Shaping a minibinder against a Fusobacterium cupin

A lone arginine brings its positive charge to a site otherwise rich in histidines, amides and nonpolar side chains. The site spans strands and loops of the target, a cupin type-2 domain-containing protein from Fusobacterium. Nothing here is measured: every structure and outcome is computed.

Target sequence: MLGKVITEHGQVVNNQDIMVVHLHLKEGETIPPHNHPGRRIFFTVVEGEVEVYLNEEETYPLEPKKVLDFDGEARISVKALKESDIFVYLVVKR

Starting binder, 85 residues: SAEELLKVLEEAEAAYLNADNDDQKDSSLKFAMISIGIIFPEDKAFMKKYDKFMDADIEEGIKIGEEVLAEFLVRVRAKAEAENQ

Computed backbone of the complex, before any changes:
Amino acid sequence: MLGKVITEHGQVVNNQDIMVVHLHLKEGETIPPHNHPGRRIFFTVVEGEVEVYLNEEETYPLEPKKVLDFDGEARISVKALKESDIFVYLVVKR
Amino acid sequence: SAEELLKVLEEAEAAYLNADNDDQKDSSLKFAMISIGIIFPEDKAFMKKYDKFMDADIEEGIKIGEEVLAEFLVRVRAKAEAENQ
Repeated sequence: MLGKVITEHGQVVNNQDIMVVHLHLKEGETIPPHNHPGRRIFFTVVEGEVEVYLNEEETYPLEPKKVLDFDGEARISVKALKESDIFVYLVVKR
Repeated sequence: SAEELLKVLEEAEAAYLNADNDDQKDSSLKFAMISIGIIFPEDKAFMKKYDKFMDADIEEGIKIGEEVLAEFLVRVRAKAEAENQ
């Protein structure tokens, strides 16, 4: 089959070009600080509301229809302000 | 959420065992470490290993990740079983 529809949570794609992560967070859950050296990150919210922190300095409130684009060298952490569903796309930089 | 974490850790273990190189091993272990950190953010012993993993080179990171994954598979299986009673 040419296409695959992905609905499950987790690290749903991981190949030499891209990683795709699908996460579901309960209200108040956090993702602790980490980075992804060598990747460009596109953080999307499907449902809910989160705050994304970069290098524990910059704060980006996100909601559906918004995308946060950042360099994976930055340390990211996240707080779910509401129950949230997110897709993160981590593209290998050249 | 213990059952959900268990599924994630079991999938990470499978990905780790089937990995073709250290980069794939590291990637699967990193995802496992992040997932544990979402569920156990106040576990200080784990969070120290989390920080070490994130700062380590790939060889050291793989060793840390392997040990933590094995530990939490046992711990989370026990918790998931208790929640089903």

The binder initially meets the target through helices 2 and 3. Each design below changes the binder and is compared with the working design, the best one so far.

The first design combines A15N in helix 1 with S27E in helix 2. Binder A15 has no lasting contact, while S27 hydrogen-bonds through its backbone to target Q11. With both changes, recognition of the target is predicted to improve, and this becomes the working design. Binder N15 hydrogen-bonds to target Q11. E27 lies against target M19, hydrogen-bonds to H36 and forms a salt bridge with R39. An acid suits these neighbours, but the credit cannot be divided between the changes.

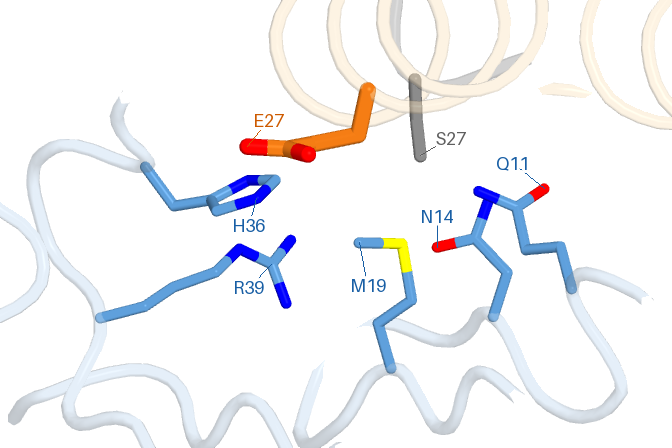
S27E, with the old side chain gray, the new one orange, and target Q11, N14, M19, H36 and R39 blue. Here and below, any dashes link polar atoms that lie close in one sampled model; the text follows the consensus of the predictions, so the two can differ.

N15S and E27K replace those same partners of target Q11 and R39. Predicted affinity falls sharply. Binder S15 makes no steady contact, and K27 only grazes target Q11 and R39. Serine may be too short, and lysine probably repels the arginine.

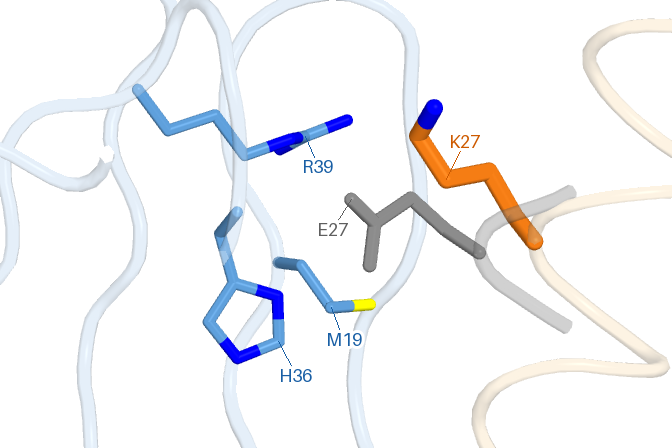
E27K beside target M19, H36 and R39.

E27K alone keeps binder N15 but replaces the acid facing target M19, H36 and R39. With it in place, the binder is expected to bind far worse. No reliable bound arrangement emerges. The charge reversal is thus enough for a large loss, consistent with repulsion from target R39.

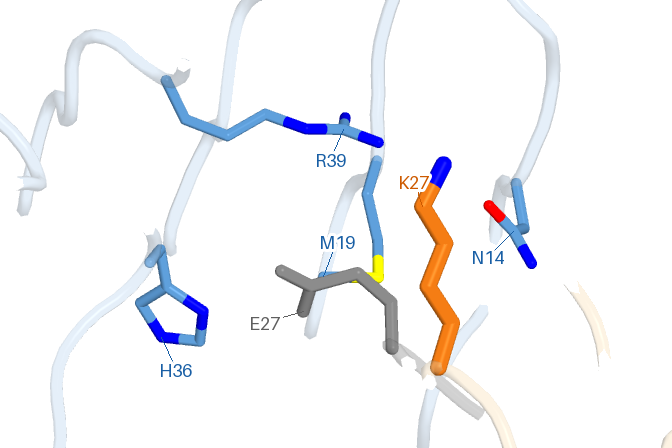
E27K with target N14, M19, H36 and R39.

K30I replaces a helix 2 lysine that hydrogen-bonds to the backbone of target N35 and rests on H36. Modelled binding is about level with the working design, which keeps K30. Isoleucine only brushes target H34, N35 and H36, suggesting that the hydrogen bond is dispensable.

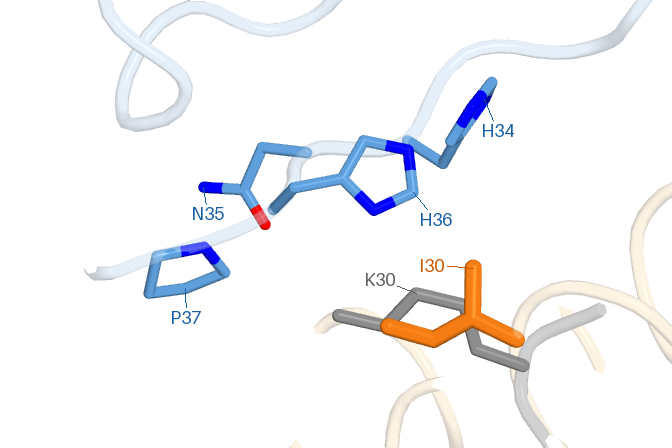
K30I beside target H34, N35, H36 and P37.

I39L alters a helix 2 residue in glancing contact with target E29. Should this change be made, recognition is predicted to deteriorate greatly. The binder can no longer be placed with confidence. Leucine differs only in its branching, and the contacts do not explain so large an effect.

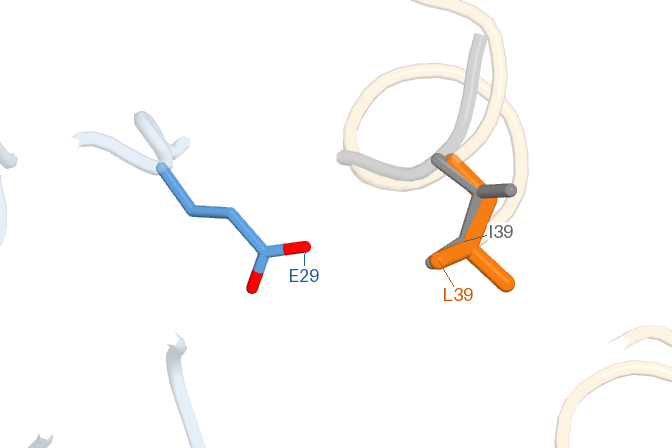
I39L near target E29, laid onto the earlier design's pose.

The next design pairs I38Y with Y50W. Binder I38, in helix 2, nestles against target L25, E29 and I31. Y50, in helix 3, rests on target P32 and hydrogen-bonds to the backbone of P32 and P33. Predicted affinity is severely compromised, and the complex has no dependable geometry. Both replacements are larger, so either might crowd the interface.

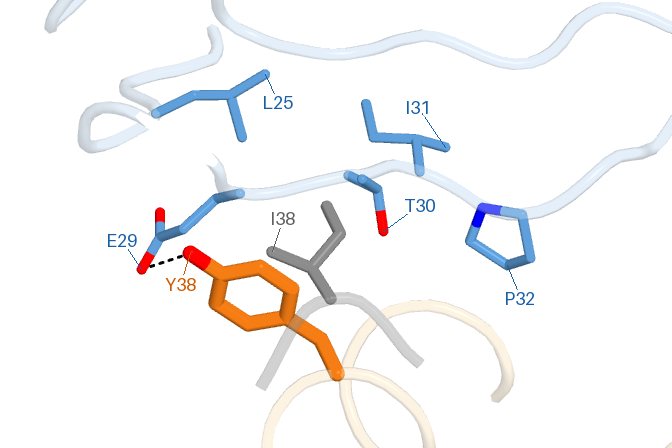
I38Y with target L25, E29, T30, I31 and P32.

G37K adds a side chain where helix 2 just reaches target P32. This design is expected to bind much less well. How it would dock is uncertain, but a long, charged residue may not fit where glycine allows close approach.

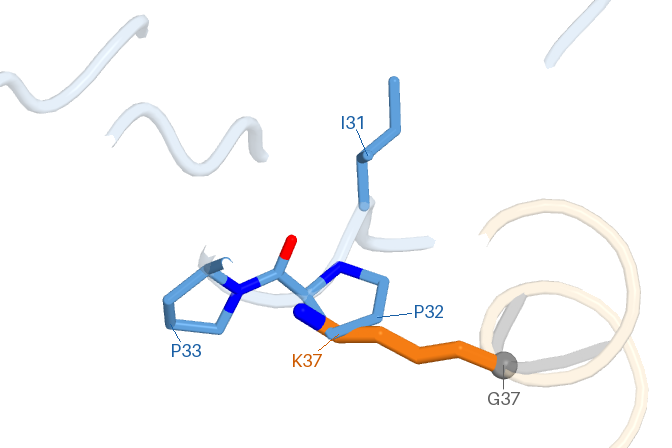
G37K near target I31, P32 and P33, laid onto the earlier design's pose.

I38Y now comes alone, replacing the contact with target L25, E29 and I31. The computed result is a large loss of binding relative to the working design. Again no convincing complex forms, even with binder Y50 retained. This largely nonpolar patch probably accommodates isoleucine more easily than a bulky ring with a hydroxyl.

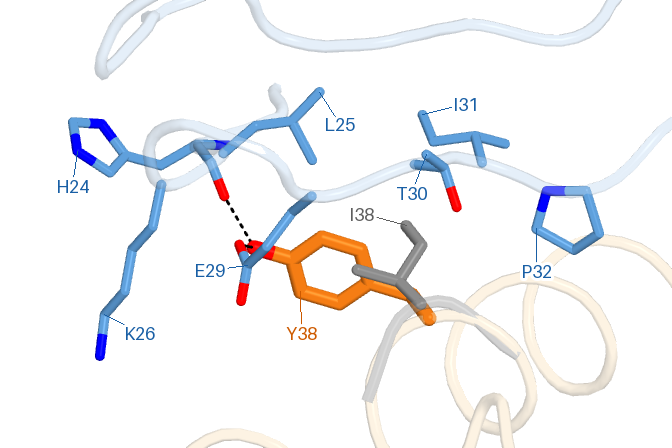
I38Y among target H24, L25, K26, E29, T30, I31 and P32.

D20T changes a loop residue with no stable contact, and E27P replaces the partner of target M19, H36 and R39. Together they are predicted to weaken recognition. Binder T20 stays out of contact, P27 offers only a backbone hydrogen bond to target Q11, and binder N15 loses its bond to that glutamine. The missing salt bridge is a likely cause, though neither change is isolated.

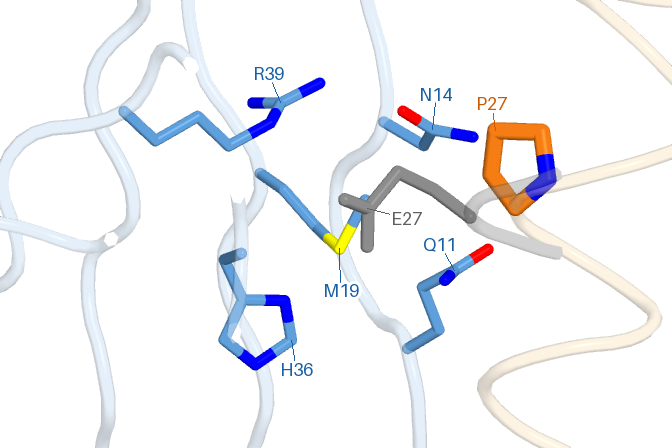
E27P with target Q11, N14, M19, H36 and R39.

E4Y changes a helix 1 glutamate that has no regular partner on the target. Predicted affinity improves, and Y4 joins N15 and E27 in the working design. The tyrosine lies against target H9, where its broad ring probably extends the buried surface.

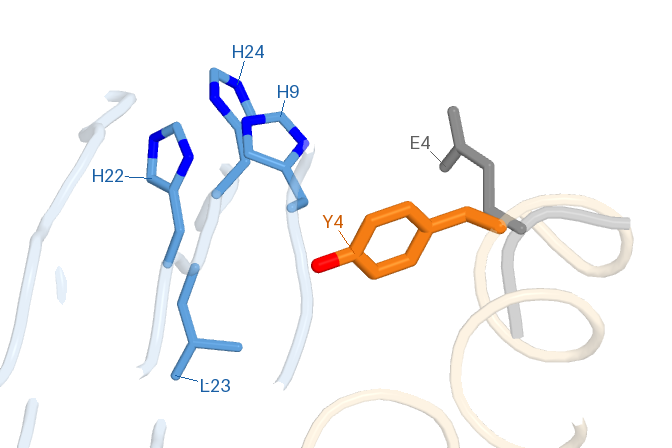
E4Y beside target H9, H22, L23 and H24.

D23I and I34Q both fall in helix 2, where D23 forms a salt bridge with target R39 and I34 leans on target H34. With these changes, the binder is expected to bind far worse. I23 has no steady contact, while Q34 touches target I31 and hydrogen-bonds to H34. Binder E11 also loses its hold on target G10 and Q11. A new salt bridge from binder D55 to target R75 does not compensate. The lost acid, the added polarity at position 34, or both may be responsible.

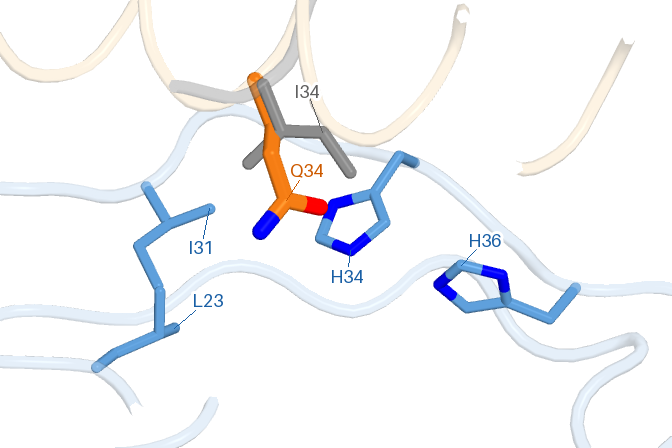
I34Q with target L23, I31, H34 and H36.

F31H replaces the helix 2 ring that covers target G10, Q11, V21 and L23. Modelled binding drops far below that of the working design, with no well-defined placement on the target. Histidine is smaller and more polar, and probably a poor match for the valine and leucine.

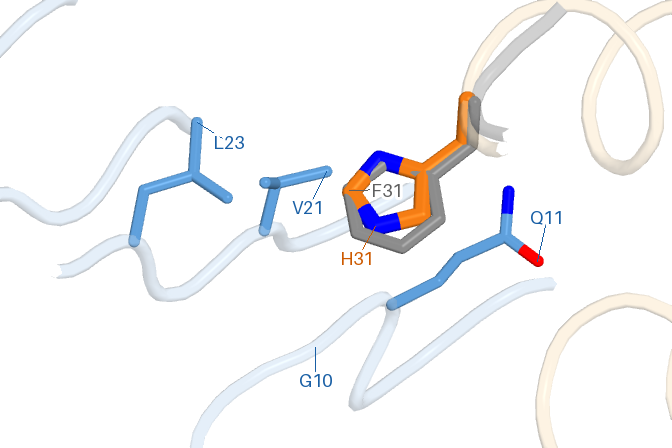
F31H near target G10, Q11, V21 and L23, laid onto the earlier design's pose.

K30Q revisits the lysine bonded to the backbone of target N35. Should it be made, recognition is predicted to deteriorate. Glutamine keeps that bond and adds one to target H36, but binder E11 loses its contacts with target G10 and Q11. Since isoleucine is tolerated, hydrocarbon surface may matter more at position 30 than hydrogen bonding.

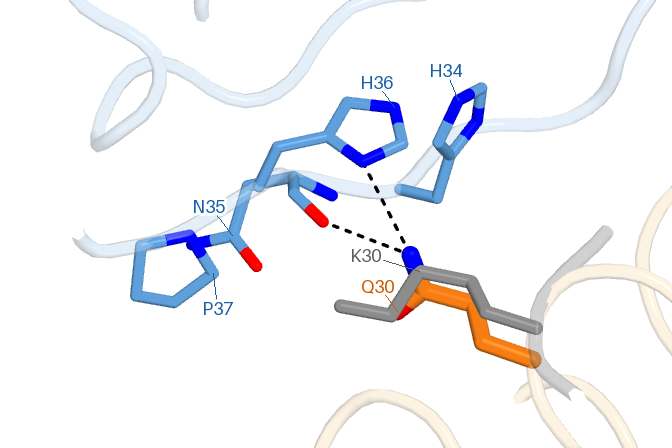
K30Q beside target H34, N35, H36 and P37.

I39K replaces the isoleucine that skims target E29. Predicted affinity rises greatly, and K39 enters the working design. The lysine lies along target E29 and forms a salt bridge with it. Meanwhile binder Y4 settles against target H24 and hydrogen-bonds to its backbone. Charge pairing, which neither isoleucine nor leucine can offer, is the likely source of the gain.

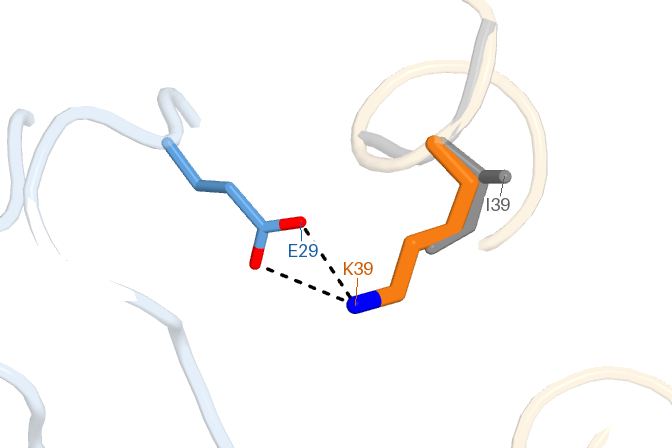
I39K beside target E29.

E27Y and Y50L replace the acid at target M19, H36 and R39 and the ring at target P32 and P33. The resulting binder is expected to bind much more weakly. Y27 touches the same residues and hydrogen-bonds to target R39, but cannot form a salt bridge. L50 keeps contact with target P32 without the backbone hydrogen bonds, and binder Y4 leaves target H24. Either change could account for the loss.

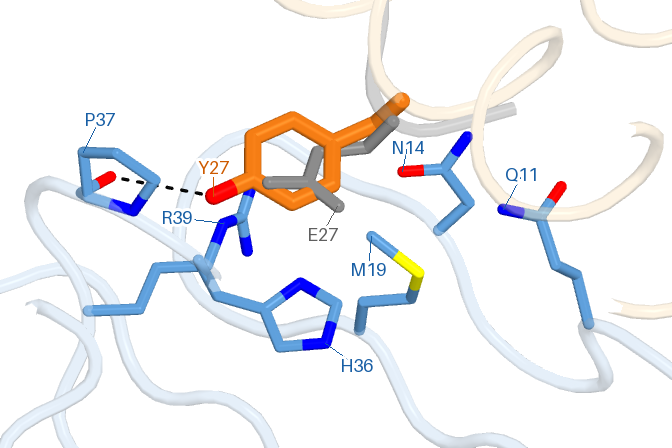
E27Y with target Q11, N14, M19, H36, P37 and R39.

D23E and E27L alter both binder acids paired with target R39. The computed result is a loss of binding relative to the working design. E23 keeps its charge but finds no steady partner, and L27 makes only faint contact with target Q11, N14, M19 and R39. The placement of an acid seems to matter as well as its presence, although the two effects are not separated.

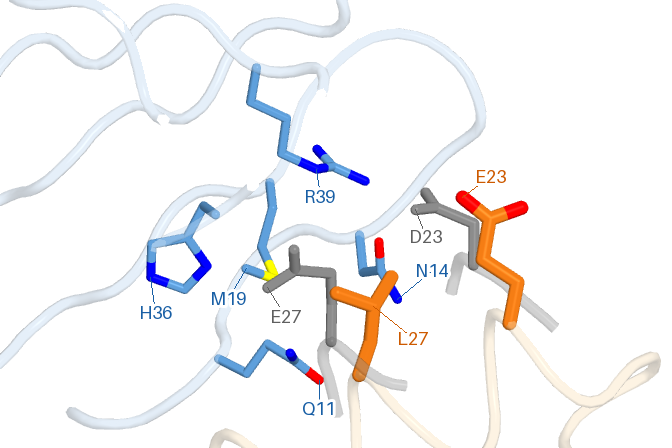
E27L and D23E with target Q11, N14, M19, H36 and R39.

The best design overall carries E4Y, A15N, S27E and I39K. It is predicted to bind far better than the start, and its interface is modelled with confidence.

Final sequence: SAEYLLKVLEEAEANYLNADNDDQKDESLKFAMISIGIKFPEDKAFMKKYDKFMDADIEEGIKIGEEVLAEFLVRVRAKAEAENQ

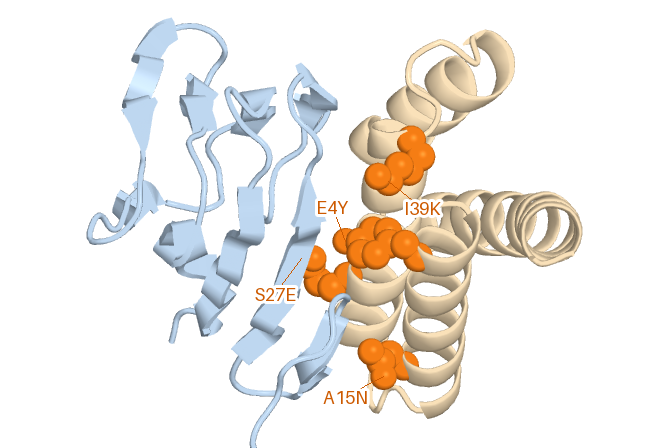
The whole final complex, with the target pale blue, the binder pale orange and side chains that differ from the start as orange spheres.

The predictions favor a binder that combines close nonpolar packing with matched charges. In helix 2, F31 covers target V21 and L23, I34 meets target H34, and I38 fits against target L25 and I31. Binder D23 and E27 pair with target R39, and binder K39 with target E29. Helix 1 supplies an aromatic Y4 for target H9 and H24 and an amide, N15, for target Q11. In helix 3, Y50 offers target P32 and P33 both a ring and hydrogen bonding. Support for binder positions 15, 23, 34 and 50 comes only from contacts and combined changes.

The predictions disfavor lysine at binder positions 27 and 37, histidine at 31, tyrosine at 38 and leucine at 39. At position 30 they accept lysine or isoleucine over glutamine, so an extra hydrogen bond is not by itself a reason to expect tighter binding.